Variants of a minibinder against a Bacillales nucleotidyltransferase domain-containing protein

Target sequence: MISENWKELIKETLEDRLQPAFMIVFGSYAKDSARDDSDLDLAYYSNQFLTSYERFLLMEELAEKCKVNVDLVDLKIADTVFAAQIFTTGEPIYVADKNVFVKERMKSLSMYARLNEQRAEILQGIRERGNIFG

Starting binder sequence: SRERRRLIREALKRAARQMQGGVSEDLAEMIEAMYRTDDDDELDELLEDFMDSLPEGQARILFKRARRILKELRRQ

A model of the two together, with the target as the first chain:
Amino acid sequence: MISENWKELIKETLEDRLQPAFMIVFGSYAKDSARDDSDLDLAYYSNQFLTSYERFLLMEELAEKCKVNVDLVDLKIADTVFAAQIFTTGEPIYVADKNVFVKERMKSLSMYARLNEQRAEILQGIRERGNIFG
Amino acid sequence: SRERRRLIREALKRAARQMQGGVSEDLAEMIEAMYRTDDDDELDELLEDFMDSLPEGQARILFKRARRILKELRRQ
């Protein structure tokens, strides 16, 4: 779990720049397995878009305030598997809009379940068709 | 601050240079242009275009290298 000091610093910094609907800590800090050299993995959901350069600048601003490297993930552009992992294993630390959070979590997990069904159908079809030649 | 932004630009430029042999010819030309320009606005545009053009794996490498270089620059 991360400190209340870090939560406040993150909230202050990101609210001004991104007005995020919610933020989720994931990775080692969410699993209580973080070490001194671990990065703080932070996901956000926002209607504001940041380029990769702008996101790096923001990550460096957070690192100076928190005294730990922060990796930022934009949930609007994260791939389906990664987003589902964040929602299922992460710890929400800021939820400005609970309805958006519940909706986006449901949507992400539904997309992941559908992807797994499609993979299973594809793999079953490959095994059935592939038995002709190996 | 302006000094902080200047150090970030320098760190990103140096990190990109370290990767130059592993990127496409078009991306390598962007790196060369970063070193030719004296205009901060042009450098910002080049960095933005370069970073958005990198495959995800290379972008992550760039960020890690730039952070290490930035730490070194701040100690000076």
């Amino acid at each position: 779990m991360i400190s209340e000091n870090w939560k406040e610093l993150i909230k202050e910094t990101l609210e001004d720049r991104l007005q995020p609907a919610f933020m989720i800590v994931f990775g080692s800090y969410a699993k209580d397995s973080a070490r001194d050299d671990s990065d703080l993995d932070l996901a956000y959901y926002s209607n504001q878009f940041l380029t990769s350069y702008e996101r790096f600048l923001l990550m460096e601003e957070l690192a100076e305030k928190c005294k730990v490297n922060v990796d930022l993930v934009d949930l609007k552009i994260a791939d389906t598997v990664f987003a589902a992992q964040i929602f299922t294993t992460g710890e929400p630390i800021y939820v400005a809009d609970k309805n958006v959070f519940v909706k986006e979590r449901m949507k992400s997990l539904s997309m992941y379940a559908r992807l797994n069904e499609q993979r299973a159908e594809i793999l079953q079809g490959i095994r059935e068709r592939g038995n002709i030649f190996g | 601050s302006r000094e902080r932004r200047r150090l970030i630009r320098e760190a990103l430029k140096r990190a990109a240079r370290q990767m130059q042999g592993g990127v496409s010819e078009d991306l390598a030309e962007m790196i060369e242009a970063m070193y030719r320009t004296d205009d901060d606005d042009e450098l910002d545009e080049l960095l933005e275009d370069f970073m958005d053009s990198l495959p995800e794996g290379q972008a992550r490498i760039l960020f890690k290298r730039a952070r290490r270089i930035l730490k070194e620059l701040r100690r000076q």

The site on the target, a nucleotidyltransferase domain-containing protein from Bacillales, centred on a helix. Target Y53, F56, L57 and M59 formed a largely hydrophobic patch, bordered by polar T51 and S52 and by acidic E60, E64 and D71. The 76-residue binder met this surface with helices 1, 3 and 4. All structures and effects on binding described here were computed rather than measured, and are at best reasonable estimates.

Trial 1 made the changes I8W and R74F in the starting binder, the first working design. I8, in helix 1, lay against target F56, L57 and E60, while R74, in helix 4, grazed target E60. The variant was predicted to bind less strongly and was set aside. W8 hydrogen-bonded to target E60 but lost L57, and F74 found no lasting partner. Binder L12 and D44 also lost interactions with target Y53, suggesting that the bulky tryptophan disturbed the fit, although it was not tested alone.

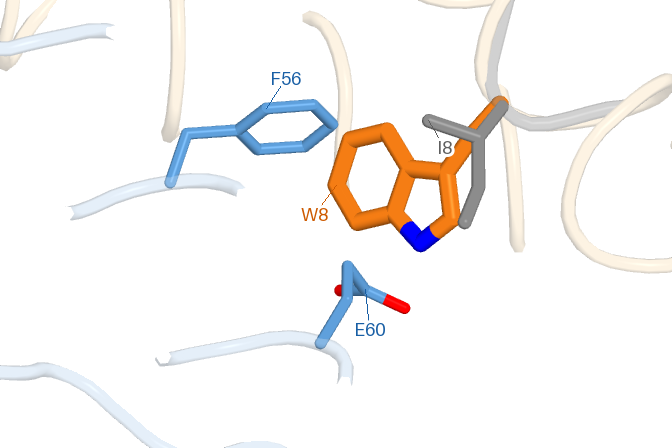
I8W near target F56 and E60, with the old binder laid onto the new pose, the old side chain gray, the new one orange and target residues blue. Each close-up shows one of several predicted models, with close polar atoms joined by dashes; the text goes by what most predictions agree on, which may be fewer bonds.

Trial 2 introduced F63R in helix 4, where the phenylalanine rested on target F56 and M59. The change made a tighter binder in the prediction, and this became the working design. R63 kept both contacts, and binder M51 now reached target F56. Arginine's long aliphatic stem probably stood in for the ring, though the contacts explained the gain only in part.

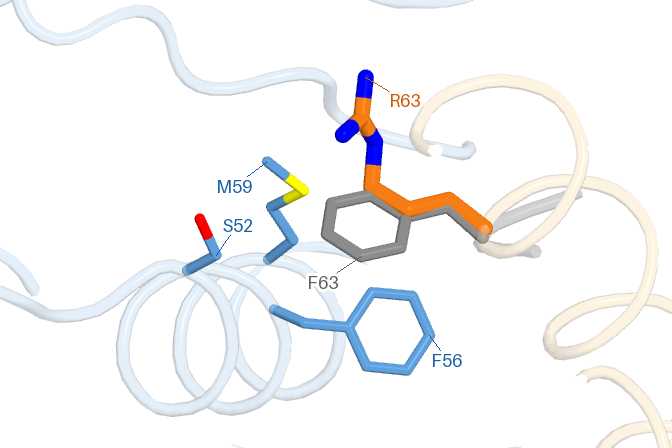
F63R beside target S52, F56 and M59.

Trial 3 combined D52E and R67Q. D52, in helix 3, hydrogen-bonded to the side chain and backbone of target S52. R67, in helix 4, touched target F56 and N69, formed salt bridges with E60 and D71, and hydrogen-bonded to the V70 backbone. The pair seemed not to matter for predicted binding and was not kept. E52 preserved its hydrogen bonds, and Q67 gave up only the salt bridges. New bridges, from binder K64 to target D39 and binder R74 to target E60, may have compensated.

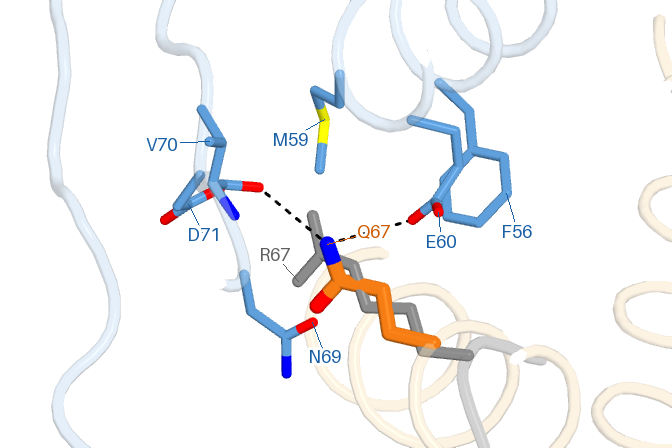
R67Q among target F56, M59, E60, N69, V70 and D71.

Trial 4 tested D52E alone, replacing the aspartate bonded to target S52. This did not alter computed binding, and the working design stood. E52 held both hydrogen bonds and also touched target T51, while binder R74 lost a salt bridge to target E64. Either length of acidic side chain apparently suited the serine.

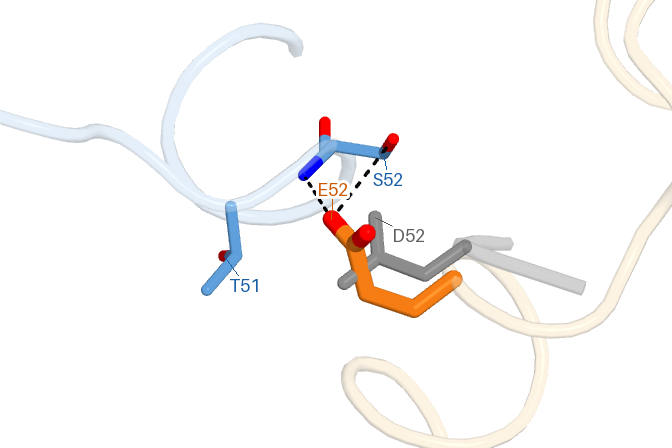
D52E next to target T51 and S52.

Trial 5 brought together R4T, R5F and R63I. In helix 1, R4 formed a salt bridge with target E64 and R5 lay against target L57, while R63 spanned target F56 and M59. Binding was expected to be diminished, and the changes were dropped. F5 still touched target L57, but T4 lost the bridge, I63 reached only target F56, and binder D52 lost its bonds to target S52. The shorter side chains at 4 and 63 could each have contributed.

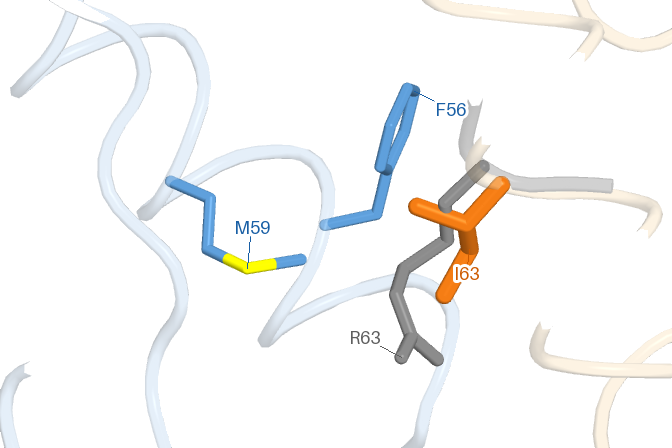
R63I with target F56 and M59.

Trial 6 applied R5K, R9I and R63L. R5 touched target L57, R9 in the same helix brushed target Y53, and R63 contacted target F56 and M59. The set was predicted to be detrimental to binding and was not kept. K5 and I9 behaved much like their predecessors, whereas L63 lost target M59. As with isoleucine, binder M51 left target F56 and binder D52 lost its hydrogen bonds, hinting that branched aliphatic side chains at 63 lacked reach.

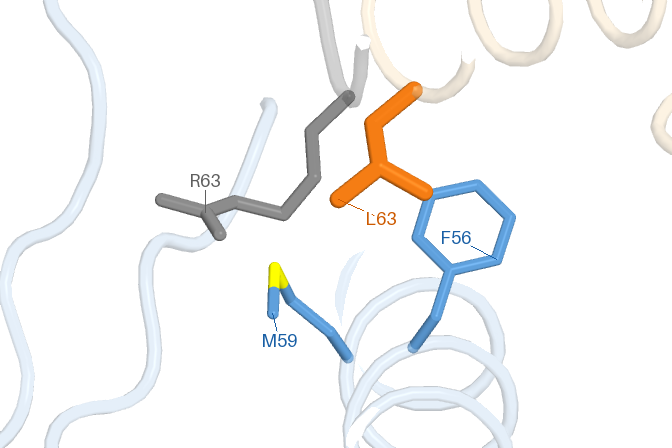
R63L with target F56 and M59.

Trial 7 made the changes L12A, D52Y and R63K. L12, in helix 1, sat against target Y53 and F56, D52 bonded to target S52, and R63 covered target F56 and M59. The variant was predicted to bind far less strongly and was discarded. K63 kept both contacts and added a salt bridge to target D71, but A12 scarcely reached target F56 and Y52 made no stable contact. The lost packing at 12 and hydrogen bonds at 52 were therefore the likelier causes.

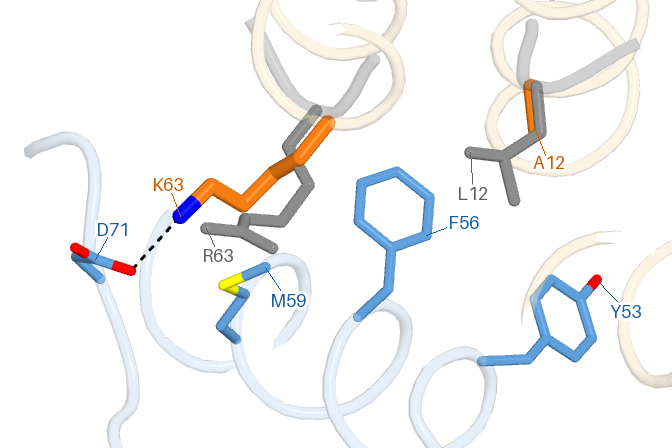
R63K and L12A with target Y53, F56, M59 and D71.

Trial 8 combined E48W, R63M and A66I. E48, in helix 3, lay against target T51 and Y53, near the like charge of target E54. R63 touched target F56 and M59, and A66 grazed that same F56. The modelled result was a far looser binder, which was not kept. The binder shifted on the target, with W48 against target S52, Y53 and F56, M63 against S52, F56 and M59, and I66 without a steady partner. Helix 1 lost its contacts with target L57 and its bridge to E64, possibly because the added bulk displaced it.

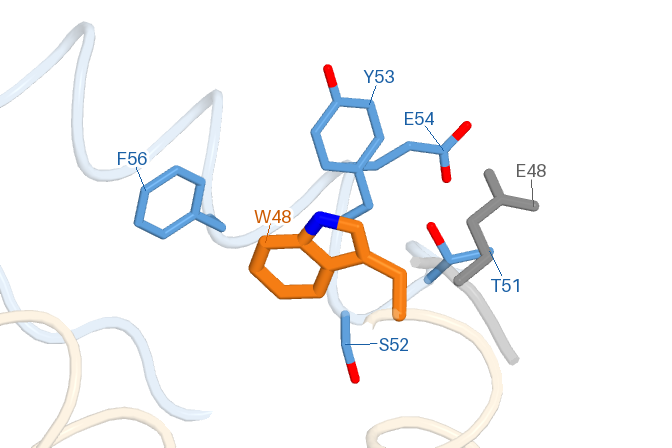
E48W among target T51, S52, Y53, E54 and F56.

Trial 9 paired A59V with R63F in helix 4. A59 had no consistent target contact, and R63 lay on target F56 and M59. The pair seemed to help predicted binding and was carried forward. V59 and F63 both touched target S52, and F63 retained the other two contacts. Binder E56 gained a salt bridge to target R55 and binder R4 engaged target E60, although binder D52 lost its hydrogen bonds. Since this design differed from the start only by A59V, the valine accounted for its advantage over the start, perhaps by filling space beside target S52.

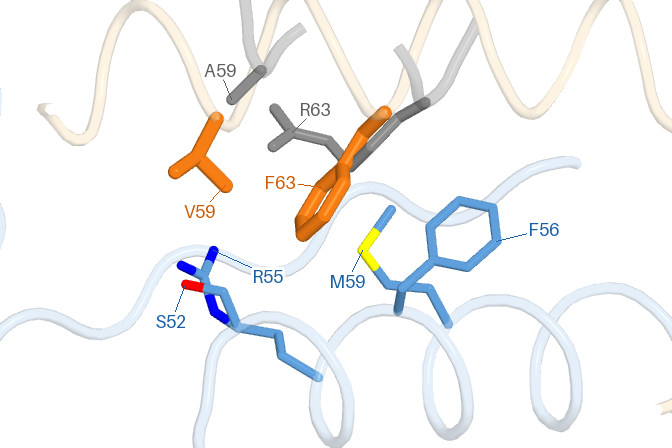
R63F and A59V near target S52, R55, F56 and M59.

Trial 10 introduced R36A and E48A. R36, in helix 2, had no regular target partner, while E48 touched target T51 and Y53 and hydrogen-bonded to the former. The changes did not alter computed binding and were not adopted. A36 stayed out of contact, and A48 touched only target Y53. Relief of repulsion from target E54 may have offset the lost hydrogen bond.

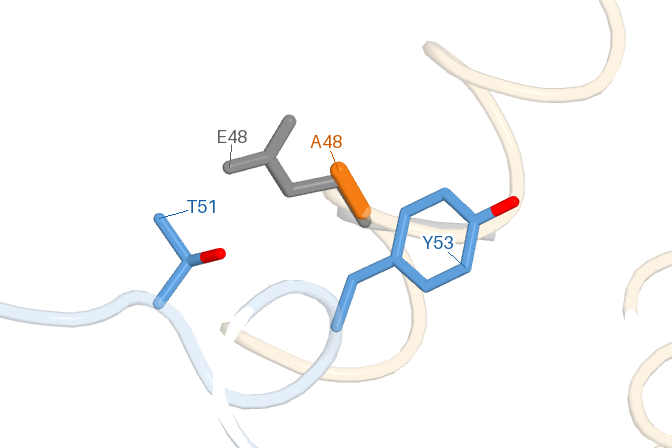
E48A beside target T51 and Y53.

Trial 11 reversed two binder charges with R5E and R60E. R5 hydrogen-bonded to target Y53 and touched L57, and R60, in helix 4, rested on target F82. Binding was expected to be greatly diminished, so both arginines stayed. The glutamate at 5 made no lasting contact, while that at 60 traded target F82 for a salt bridge with target R55. Besides the lost contacts, extra negative charge probably suited this acidic site poorly.

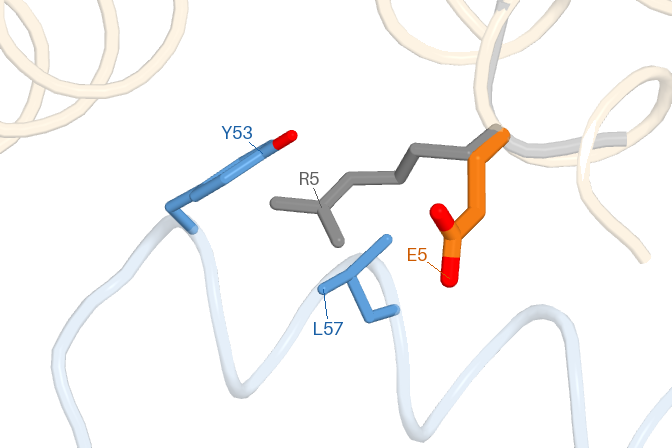
R5E near target Y53 and L57.

Trial 12 tested R5W alone, replacing the arginine that bonded to target Y53 and lay on L57. The change was predicted to be detrimental to binding and was dropped. W5 lay against both residues but lacked the hydrogen bond, and binder R4 and I8 lost contact with target E60. A large ring apparently could not replace a flexible polar side chain without unsettling helix 1.

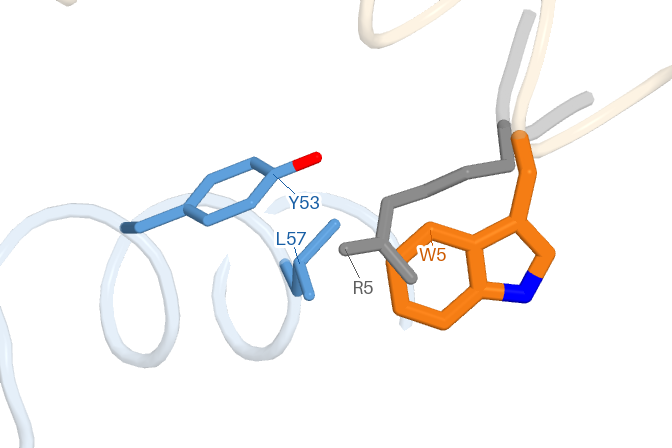
R5W near target Y53 and L57.

Trial 13 made the changes R4N, D52T and L70K. R4 bridged to target E64 and bonded to the E60 backbone, D52 now only skimmed target T51 and S52, and L70, in helix 4, touched target E60. The variant was predicted to bind about as strongly as the working design, which was retained. N4 and T52 made only marginal contacts, but K70 formed a salt bridge with target E60, which may have balanced the loss at position 4.

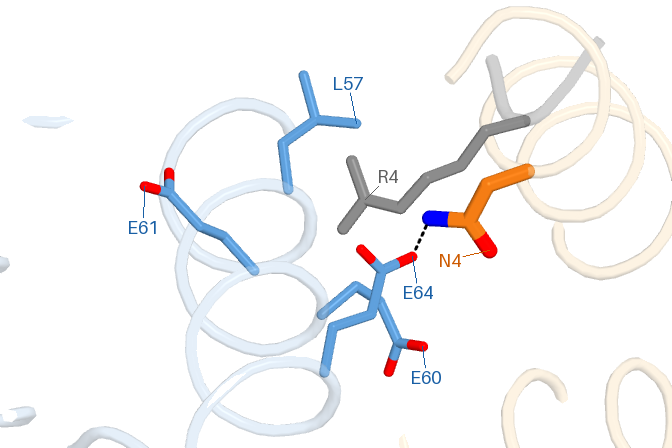
R4N with target L57, E60, E61 and E64.

Trial 14 combined E48A, G57S and R67Q. E48 contacted target T51 and Y53 near E54, and G57, in helix 4, had no stable target contact. R67 bridged to target E60 and D71, touched N69 and bonded to the V70 backbone. The prediction was a tighter binder, which became the working design. A48 kept target Y53, S57 remained unengaged, and Q67 held target N69 and V70 while adding F56. Its salt bridges were gone, but binder R60 and K64 now paired with target D71 and D39, respectively. These pairings and reduced repulsion may have helped, but no single change could be credited: E48A and R67Q had each appeared in neutral variants, and G57S was never tested alone.

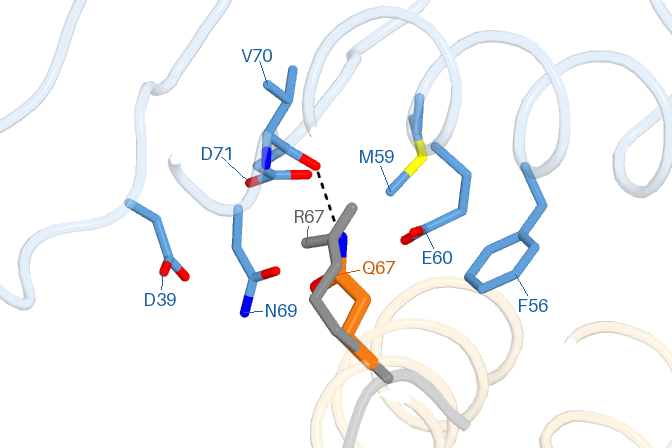
R67Q among target D39, F56, M59, E60, N69, V70 and D71.

Trial 15 introduced R17E at a helix 1 position with no persistent target contact. It seemed not to matter for predicted binding and was not kept. E17 was equally unengaged, so charge probably counted for little this far from the interface.

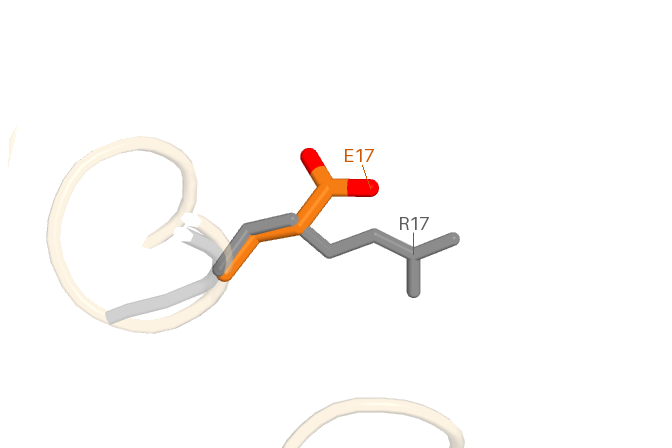
R17E, with no target residue close enough to be drawn.

Trial 16 tested D44V in helix 3, where the aspartate both touched and hydrogen-bonded to target Y53. The change reduced computed binding and was rejected. V44 still touched the tyrosine but could not bond to it, and binder R5 and A48 lost their interactions with it too. The carboxylate probably helped organize the polar contacts around the tyrosine hydroxyl.

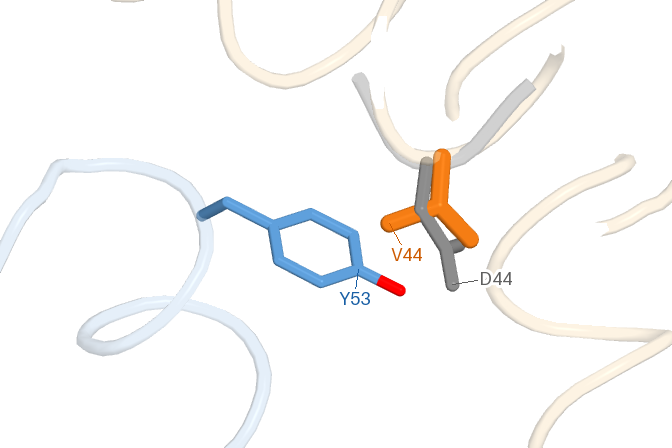
D44V beside target Y53.

The best design overall came from trial 14. It differed from the start by E48A, G57S, A59V and R67Q, and was predicted to bind far more strongly, with a confidently modelled interface.

Final binder sequence: SRERRRLIREALKRAARQMQGGVSEDLAEMIEAMYRTDDDDELDELLADFMDSLPESQVRILFKRAQRILKELRRQ

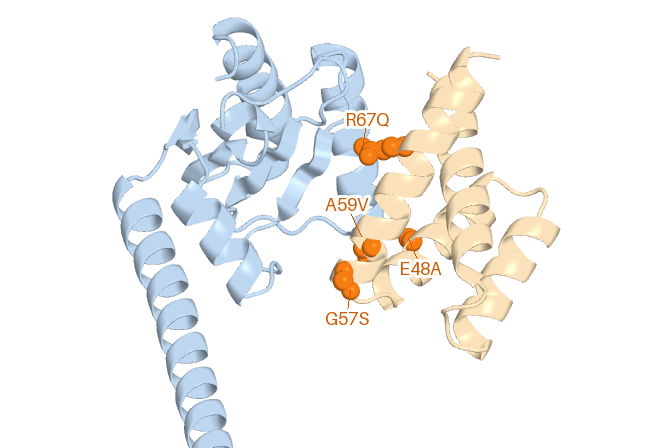
The whole final complex, with the target pale blue, the binder pale orange and side chains that differ from the start as orange spheres.

Overall, the predictions favored hydrophobic cover over target Y53, F56, L57 and M59, supplied by binder I8, L12, L47, M51, F63 and A66, with binder R5 and D44 hydrogen-bonding to target Y53. Position 63 suited phenylalanine or arginine, both of which reached target M59. Valine was favored at 59, although its contact with target S52 did not persist in the final design, and alanine at 48, serine at 57 and glutamine at 67 were favored as a set. Around the patch, binder R4, R60, K64 and R74 paired with target E64, D71, D39 and E60, respectively, and binder E56 with target R55, though individual salt bridges appeared exchangeable.

The predictions disfavored tryptophan at 5 and valine at 44. On the less certain evidence of combined changes, they also disfavored bulky rings at 8 or 48, alanine at 12 together with tyrosine at 52, branched aliphatic side chains at 63, and acidic residues at 5 and 60.